The target is a cyanobacterial endoribonuclease L-PSP.

Target sequence: MPKRVVYAPDVAIPVKAYSQAIDTGSLVFCSGQLAYDAKNDAVFSESAAEQTDYLMQNIQVILDAAGLQLRDVVKTTIFLTDMNDFVSVNEVYARYFDLDPPARSTIGVNALAKGAKVEIEVIASRT

Starting antibody Fv: VH: EVQLVQSGAEVKKPGESLKISCKGSGNPRPNYYIGWVRQMPGKGLEWMGDIFLFNSKTYYSEKFKVQVTISADKSISTAYLQWSSLKASDTAMYYCARESRQRPLGYDYWGQGTLVTVSS VL: DIVMTQTPLSLSVTPGQPASISCRSSQSLLNSGGNNLLHWYLQKPGQSPQLLIYEASNRFEGVPDRFSGSGSGTDFTLKISRVEAEDVGVYYCMQSLQNPYTFGQGTKVEIK

Predicted structure:
Amino acid sequence: MPKRVVYAPDVAIPVKAYSQAIDTGSLVFCSGQLAYDAKNDAVFSESAAEQTDYLMQNIQVILDAAGLQLRDVVKTTIFLTDMNDFVSVNEVYARYFDLDPPARSTIGVNALAKGAKVEIEVIASRT
Amino acid sequence: EVQLVQSGAEVKKPGESLKISCKGSGNPRPNYYIGWVRQMPGKGLEWMGDIFLFNSKTYYSEKFKVQVTISADKSISTAYLQWSSLKASDTAMYYCARESRQRPLGYDYWGQGTLVTVSS
Amino acid sequence: DIVMTQTPLSLSVTPGQPASISCRSSQSLLNSGGNNLLHWYLQKPGQSPQLLIYEASNRFEGVPDRFSGSGSGTDFTLKISRVEAEDVGVYYCMQSLQNPYTFGQGTKVEIK
Repeated sequence: MPKRVVYAPDVAIPVKAYSQAIDTGSLVFCSGQLAYDAKNDAVFSESAAEQTDYLMQNIQVILDAAGLQLRDVVKTTIFLTDMNDFVSVNEVYARYFDLDPPARSTIGVNALAKGAKVEIEVIASRT
Repeated sequence: EVQLVQSGAEVKKPGESLKISCKGSGNPRPNYYIGWVRQMPGKGLEWMGDIFLFNSKTYYSEKFKVQVTISADKSISTAYLQWSSLKASDTAMYYCARESRQRPLGYDYWGQGTLVTVSS
Repeated sequence: DIVMTQTPLSLSVTPGQPASISCRSSQSLLNSGGNNLLHWYLQKPGQSPQLLIYEASNRFEGVPDRFSGSGSGTDFTLKISRVEAEDVGVYYCMQSLQNPYTFGQGTKVEIK
């Protein structure tokens, strides 16, 4: 099946060489989401927990545009610039994933775009 | 489709309180701003302030910040503009408008307006 | 506050002729991403404002291609290549670079 670009107009529109998500038919690959504030060209909030809550809603919007829901997510990757934020980020993240949560990697990184504290990418399955 | 529906016209007397509403539909997530804009009879548009539905964080124009309260209930996608004590000079049309935090389009969708008339 | 100044404040236009409206800001409207946070609205008689042009030059969805915007920094122009009867109303520029958002005084366009 040819790849299809997923378009969610209420999430930041890519101006660089990437898509919000790519639908391959069986799997949907979502680009990493930041708590990006396009009005101020900056990250929303100094709180990693608030950034997580905001970007998870962006992920929901992208999945909605693909005809999927959070229950269809099979893999997440959480990028943190400070592993001391892990507990607070995890508490927020867990509210979005209930029974049978997706496979997960949580990784410390040197920096994220726009000075973000958290970035999350997901892979969802259409079956 | 995105729509903003405002509460109906109000006729009030000076000193009375009032709370008008702006309900959004067509966007299931509360990740946008609702701004309030006043238009006095025969005059131009004045920005009063806004609220980010996600966390109810508000910003007021200095002219309006002691005169009105902006609030929201994100569970029903509704923003409010309220006065504790109306003055005759508050007679105006009041619009709400949406701004996406993710797309810097300015105000892309507007409510139909709420006419507030304050007279003795 | 950023002061927005529109000229002219009133236009009478023969149907089918072009119209041009200027908006000048008291400071640059470029954000750090290189976008001009200047938007144009039309308020038709008895109606709410409607978005025509966002970020100085981009037509909003459903807006006829006879509307175009140009300019950068502090000087902006809205052009209507051929004015039609349905274009009657008051045109406003608005900046969204910083709070408080501010509007120009409005330009009333009417058919003569």

All structures and outcomes here are predictions, and none has been tested by experiment.

## Design 1: heavy-chain position 104

With heavy-chain Pro104Leu in CDR-H3 (each chain is numbered sequentially), the modelled interface improves greatly. Proline rests against target Ala38, while leucine also reaches Lys39. Nearby, heavy-chain Gln102 gains a hydrogen bond to target Asn58, and heavy-chain Arg103 gains one to the backbone of target Pro9. Wider packing and a freer backbone probably outweigh the new proximity of two acids, heavy-chain Asp108 and target Asp10. This design becomes the template for further edits.

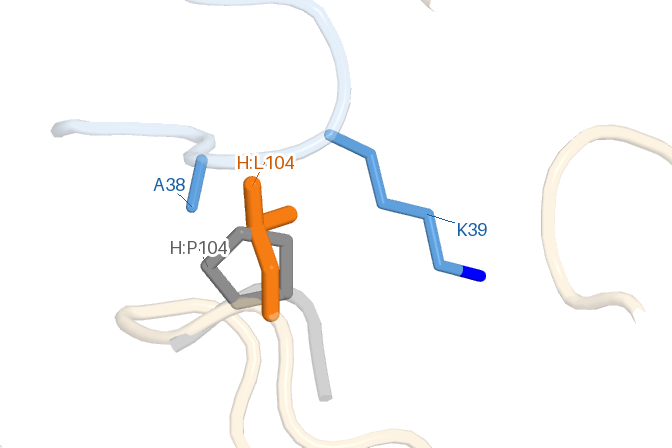
Heavy-chain Pro104Leu, with the old side chain in gray, the new one in orange, and target Ala38 and Lys39 in blue. Each close-up shows one of several predicted models, with close polar atoms joined by dashes; the description keeps to bonds found in a majority of the models.

## Design 2: heavy-chain position 102

Heavy-chain Gln102Leu in CDR-H3 makes the modelled interface deteriorate sharply. Glutamine hydrogen-bonds to target Tyr54, Asn58 and the Tyr36 backbone. Leucine still lies against target Asp10 and Val11 and adds Ala12, but lacks the amide for those bonds. Heavy-chain Arg101 takes over some of them, apparently without making up the loss.

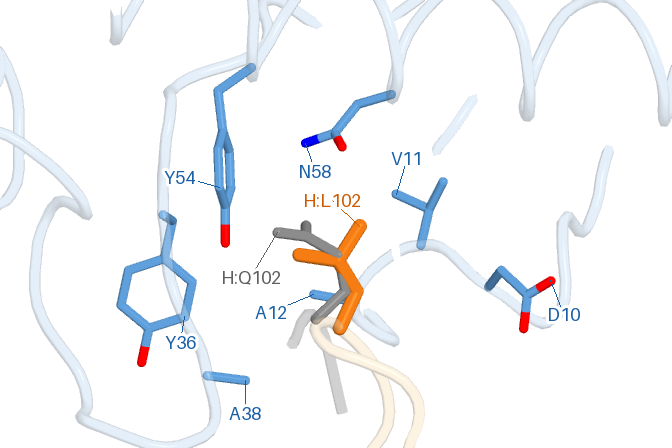
Heavy-chain Gln102Leu among target Asp10, Val11, Ala12, Tyr36, Tyr54 and Asn58.

## Design 3: heavy-chain position 54

After heavy-chain Phe54Lys in CDR-H2, the modelled interface deteriorates badly. The ring covers target Phe44 and the helix residues Glu50, Asp53, Tyr54 and Gln57. Lysine cannot be placed reliably, which suggests that this patch prefers a flat, nonpolar partner despite its acids.

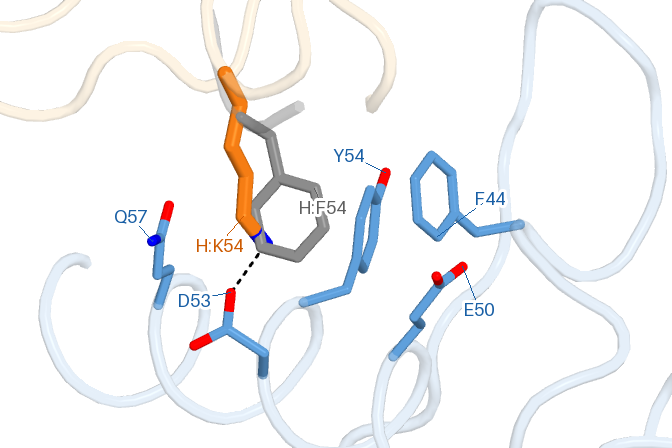
Heavy-chain Phe54Lys beside target Phe44, Glu50, Asp53, Tyr54 and Gln57.

## Design 4: heavy-chain position 101

Heavy-chain Arg101Tyr in CDR-H3 brings a large deterioration of the modelled interface. Arginine forms a salt bridge with target Asp37, touches Phe44 and Tyr54, and pairs backbone to backbone with Ala38. Tyrosine keeps target Tyr54 and hydrogen-bonds to Asn58, but lets go of the Asp37 loop, which is the likely cost.

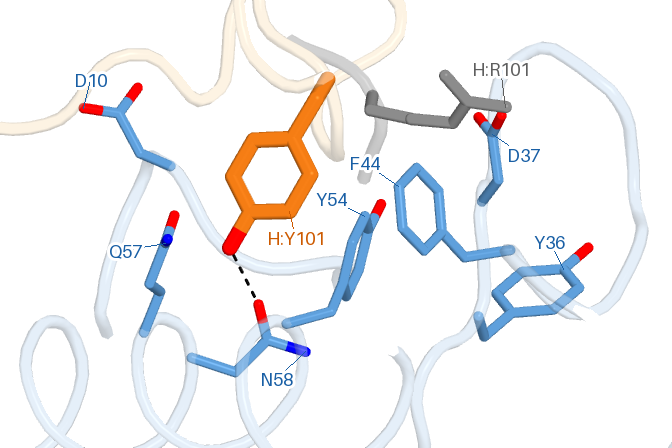
Heavy-chain Arg101Tyr with target Asp37, Phe44, Tyr54 and Asn58.

## Design 5: light-chain position 31

The edit is light-chain Asn31Tyr in CDR-L1, and the modelled interface deteriorates greatly. Asparagine hydrogen-bonds to the backbone of target Lys39, whereas the position of tyrosine is uncertain. The ring may be too large for a spot that suits a short amide.

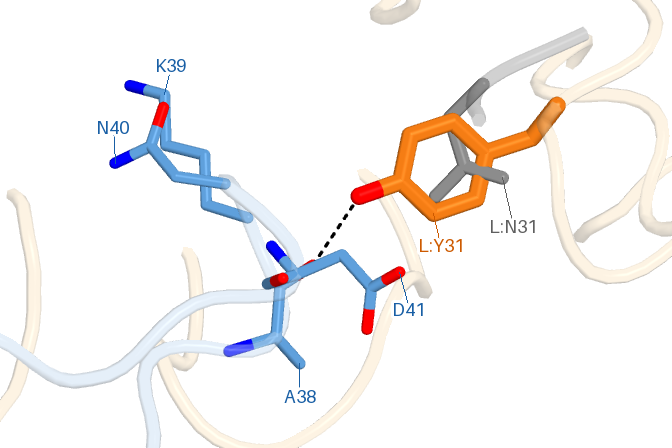
Light-chain Asn31Tyr near target Ala38, Lys39, Asn40 and Asp41.

## Design 6: heavy-chain position 52

With heavy-chain Phe52Met in CDR-H2, the modelled interface deteriorates. Phenylalanine forms an aromatic cluster with target Phe44 and Tyr54, while methionine reaches only Phe44. Heavy-chain Gln102 also loses its bond to target Asn58. A flexible chain seems to fill this space less well than a ring.

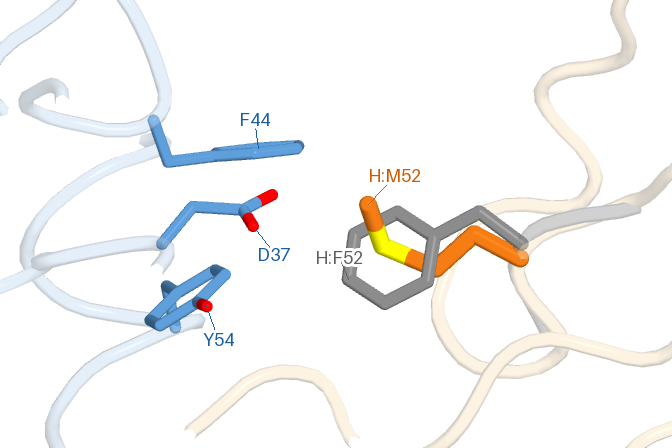
Heavy-chain Phe52Met with target Asp37, Phe44 and Tyr54.

## Design 7: heavy-chain position 52

Heavy-chain Phe52Val also causes the modelled interface to deteriorate. Valine holds no lasting contact with either target ring, although heavy-chain Asn55 now touches target Phe44. Together with methionine, this suggests that hydrophobicity is not enough without the ring's size and shape.

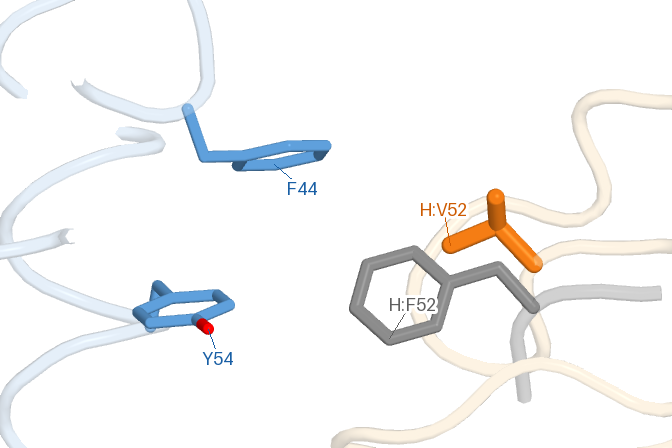
Heavy-chain Phe52Val facing target Phe44 and Tyr54.

## Design 8: light-chain position 32

Under light-chain Ser32Glu in CDR-L1, the modelled interface deteriorates sharply. Serine only grazes target Asn40, and glutamate only grazes Asp41. Elsewhere, heavy-chain Arg29 leaves target Val61. Repulsion between the acids is plausible, but such faint contacts do not explain so large an effect.

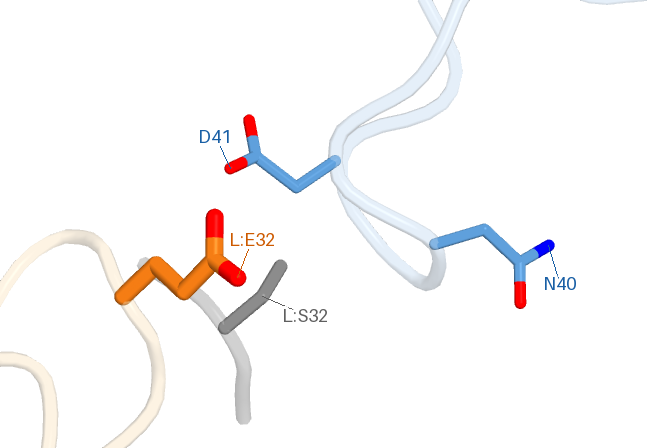
Light-chain Ser32Glu near target Asn40 and Asp41.

## Design 9: heavy-chain position 54

Heavy-chain Phe54Tyr adds a hydroxyl, and the modelled interface deteriorates. The residue gains a hydrogen bond to target Asp53 but gives up contact with target Glu50 and Tyr54. Heavy-chain Phe52 loses target Tyr54 too, so accommodating the hydroxyl may loosen the aromatic cluster.

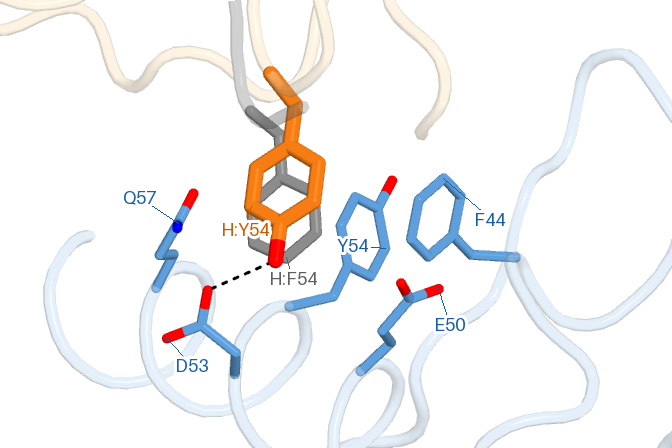
Heavy-chain Phe54Tyr with target Phe44, Glu50, Asp53, Tyr54 and Gln57.

## Design 10: heavy-chain position 29

With heavy-chain Arg29Lys in CDR-H1, the modelled interface deteriorates. Arginine lies along a target helix, hydrogen-bonding to Gln60, touching Val61 and forming a salt bridge with Asp64. Lysine keeps the charge but merely rests on target Gln57 and Gln60. Heavy-chain Asn27 and Pro30 lose contacts as well, hinting at a wider disturbance of the loop.

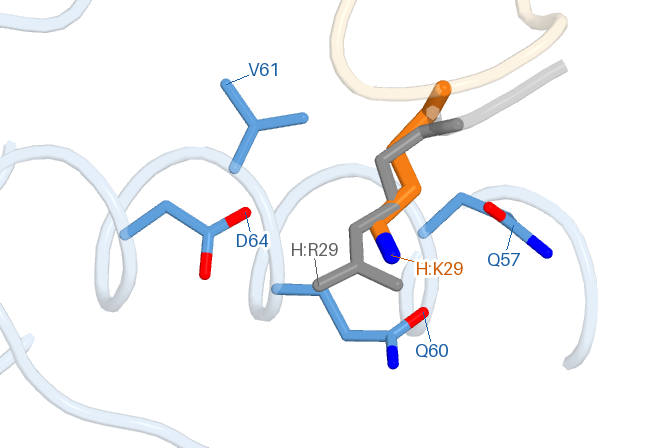
Heavy-chain Arg29Lys beside target Gln57, Gln60, Val61 and Asp64.

## Design 11: heavy-chain position 100

Heavy-chain Ser100Asn in CDR-H3 improves the modelled interface greatly. Serine hardly reaches target Asp10, while the longer asparagine hydrogen-bonds to its backbone. That bond may drive the gain, even though several contacts disappear, including the salt bridge from heavy-chain Arg101 to target Asp37. The template now carries heavy-chain Asn100 and Leu104.

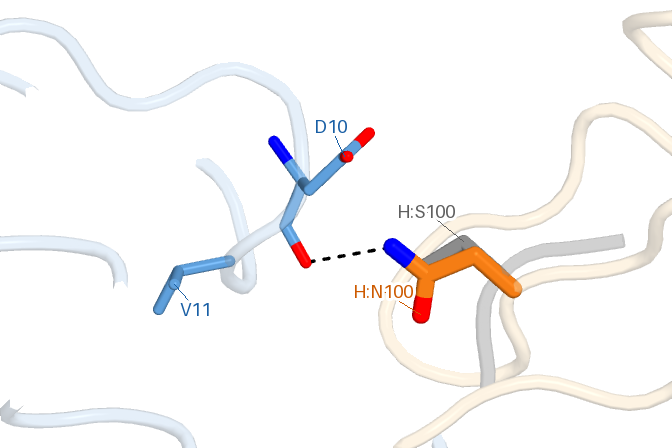
Heavy-chain Ser100Asn next to target Asp10 and Val11.

## Design 12: heavy-chain position 29

Heavy-chain Arg29Thr leaves the modelled interface essentially unchanged. Threonine retains target Gln57 but loses Gln60, Val61 and the Asp64 salt bridge. In possible compensation, heavy-chain Pro28 picks up target Val61, and heavy-chain Gln102 bonds to target Tyr54. The salt bridge thus looks dispensable, and its loss alone is unlikely to explain the lysine result. The template keeps arginine.

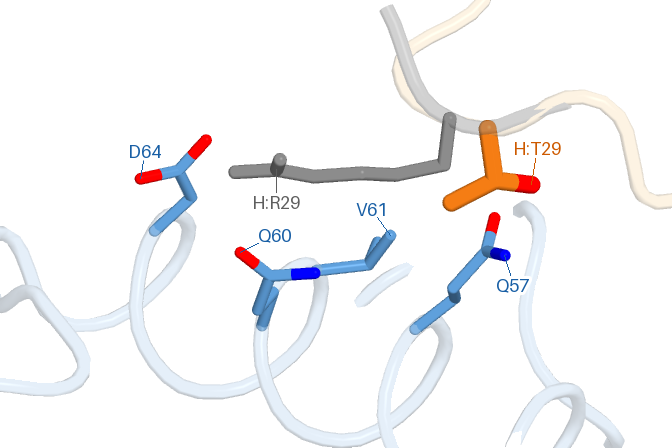
Heavy-chain Arg29Thr beside target Gln57, Gln60, Val61 and Asp64.

## Design 13: heavy-chain position 98

After heavy-chain Arg98Ile in CDR-H3, the modelled interface deteriorates. Arginine forms a salt bridge with target Asp10, whereas the shorter, uncharged isoleucine has no stable partner on the target. Heavy-chain Arg101 and Gln102 regain polar contacts, but these apparently cannot offset the lost charge pair and some lost CDR-H1 contacts.

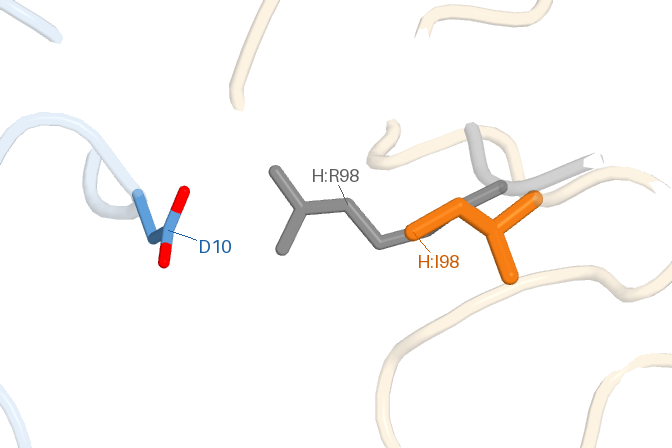
Heavy-chain Arg98Ile with target Asp10.

## Design 14: heavy-chain position 102

Heavy-chain Gln102Leu, now on the template containing Asn100, again makes the modelled interface deteriorate greatly. Both side chains touch target Val11, but only glutamine hydrogen-bonds to Asn58. The same result on two templates points to a need for the polar amide.

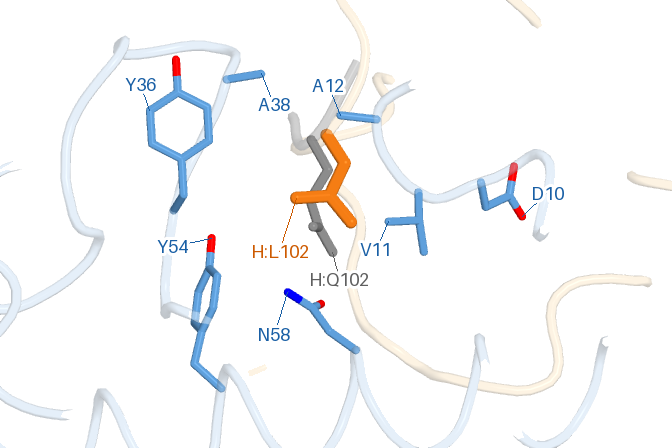
Heavy-chain Gln102Leu among target Val11, Tyr36, Tyr54 and Asn58.

## Design 15: light-chain position 96

With light-chain Ser96Glu in CDR-L3, the modelled interface deteriorates. Either residue bonds through its backbone to target Lys39, and glutamate adds packing there without forming a salt bridge. CDR-H3 gains contacts too, so the contacts leave this result unexplained.

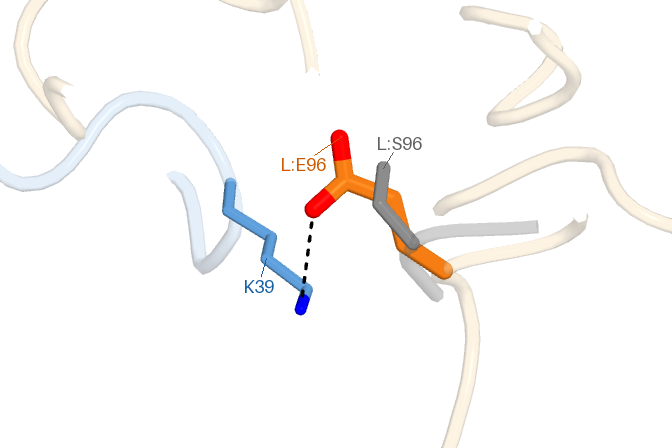
Light-chain Ser96Glu next to target Lys39.

## Design 16: heavy-chain position 54

When heavy-chain Phe54Tyr is applied to the current template, the modelled interface deteriorates once more. Tyrosine again hydrogen-bonds to target Asp53, while both it and heavy-chain Phe52 lose touch with target Tyr54. The aromatic packing appears to be worth more than the added bond.

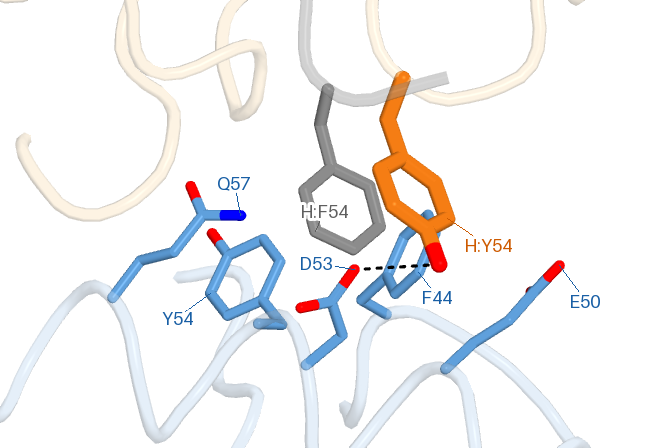
Heavy-chain Phe54Tyr with target Phe44, Glu50, Asp53 and Tyr54.

## Design 17: heavy-chain position 30

Heavy-chain Pro30Tyr in CDR-H1 improves the modelled interface. Proline touches only target Gln57. Tyrosine lies against target Asp53 and Gln57, bonding to the former through its hydroxyl and to the latter through its backbone. Its heavy-chain neighbours change partners: Asn27 bonds to target Asp64, Pro28 meets target Val61, and Arg29 trades its salt bridge and nearby packing for a backbone bond to target Gln57. Replacing proline probably lets the loop fit the helix better, and the edit is kept.

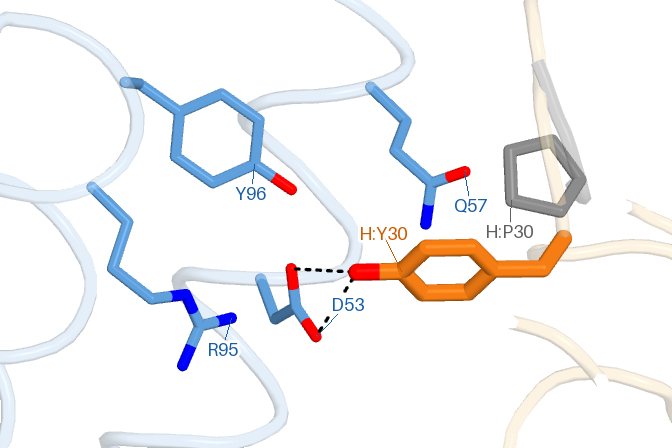
Heavy-chain Pro30Tyr with target Asp53, Gln57, Arg95 and Tyr96.

## What the predictions favor

The best design combines heavy-chain Pro30Tyr, Ser100Asn and Pro104Leu. Its interface is modelled with confidence and improves greatly on that of the starting Fv.

Final sequence: VH: EVQLVQSGAEVKKPGESLKISCKGSGNPRYNYYIGWVRQMPGKGLEWMGDIFLFNSKTYYSEKFKVQVTISADKSISTAYLQWSSLKASDTAMYYCARENRQRLLGYDYWGQGTLVTVSS VL: DIVMTQTPLSLSVTPGQPASISCRSSQSLLNSGGNNLLHWYLQKPGQSPQLLIYEASNRFEGVPDRFSGSGSGTDFTLKISRVEAEDVGVYYCMQSLQNPYTFGQGTKVEIK

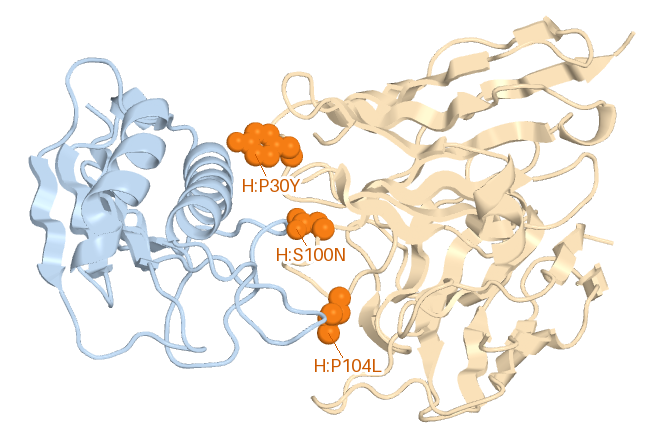
The whole complex, with the target in pale blue, the Fv in pale orange, and heavy-chain Tyr30, Asn100 and Leu104 as orange spheres.

The predictions favor a largely polar CDR-H3. On the heavy chain, Arg98 and Arg101 supply positive charges for target Asp10 and Asp37, while Asn100 and Gln102 supply amides for the target's Asp10 backbone and Asn58. At heavy-chain position 104, leucine is preferred to proline against target Ala38 and Lys39.

Around target Phe44 and Tyr54, the models prefer phenylalanine at heavy-chain positions 52 and 54. Tyrosine at heavy-chain position 30 suits target Asp53 and Gln57, while heavy-chain position 29 tolerates threonine in place of arginine but fares worse with lysine. On the light chain, the small polar residues Asn31, Ser32 and Ser96 are favored beside the target's Lys39 loop.

The edits to avoid, by these predictions, are those that replace the contacting charges or amides of CDR-H3 with hydrophobic or aromatic groups, alter either CDR-H2 phenylalanine, or bring bulk or negative charge to those light-chain positions.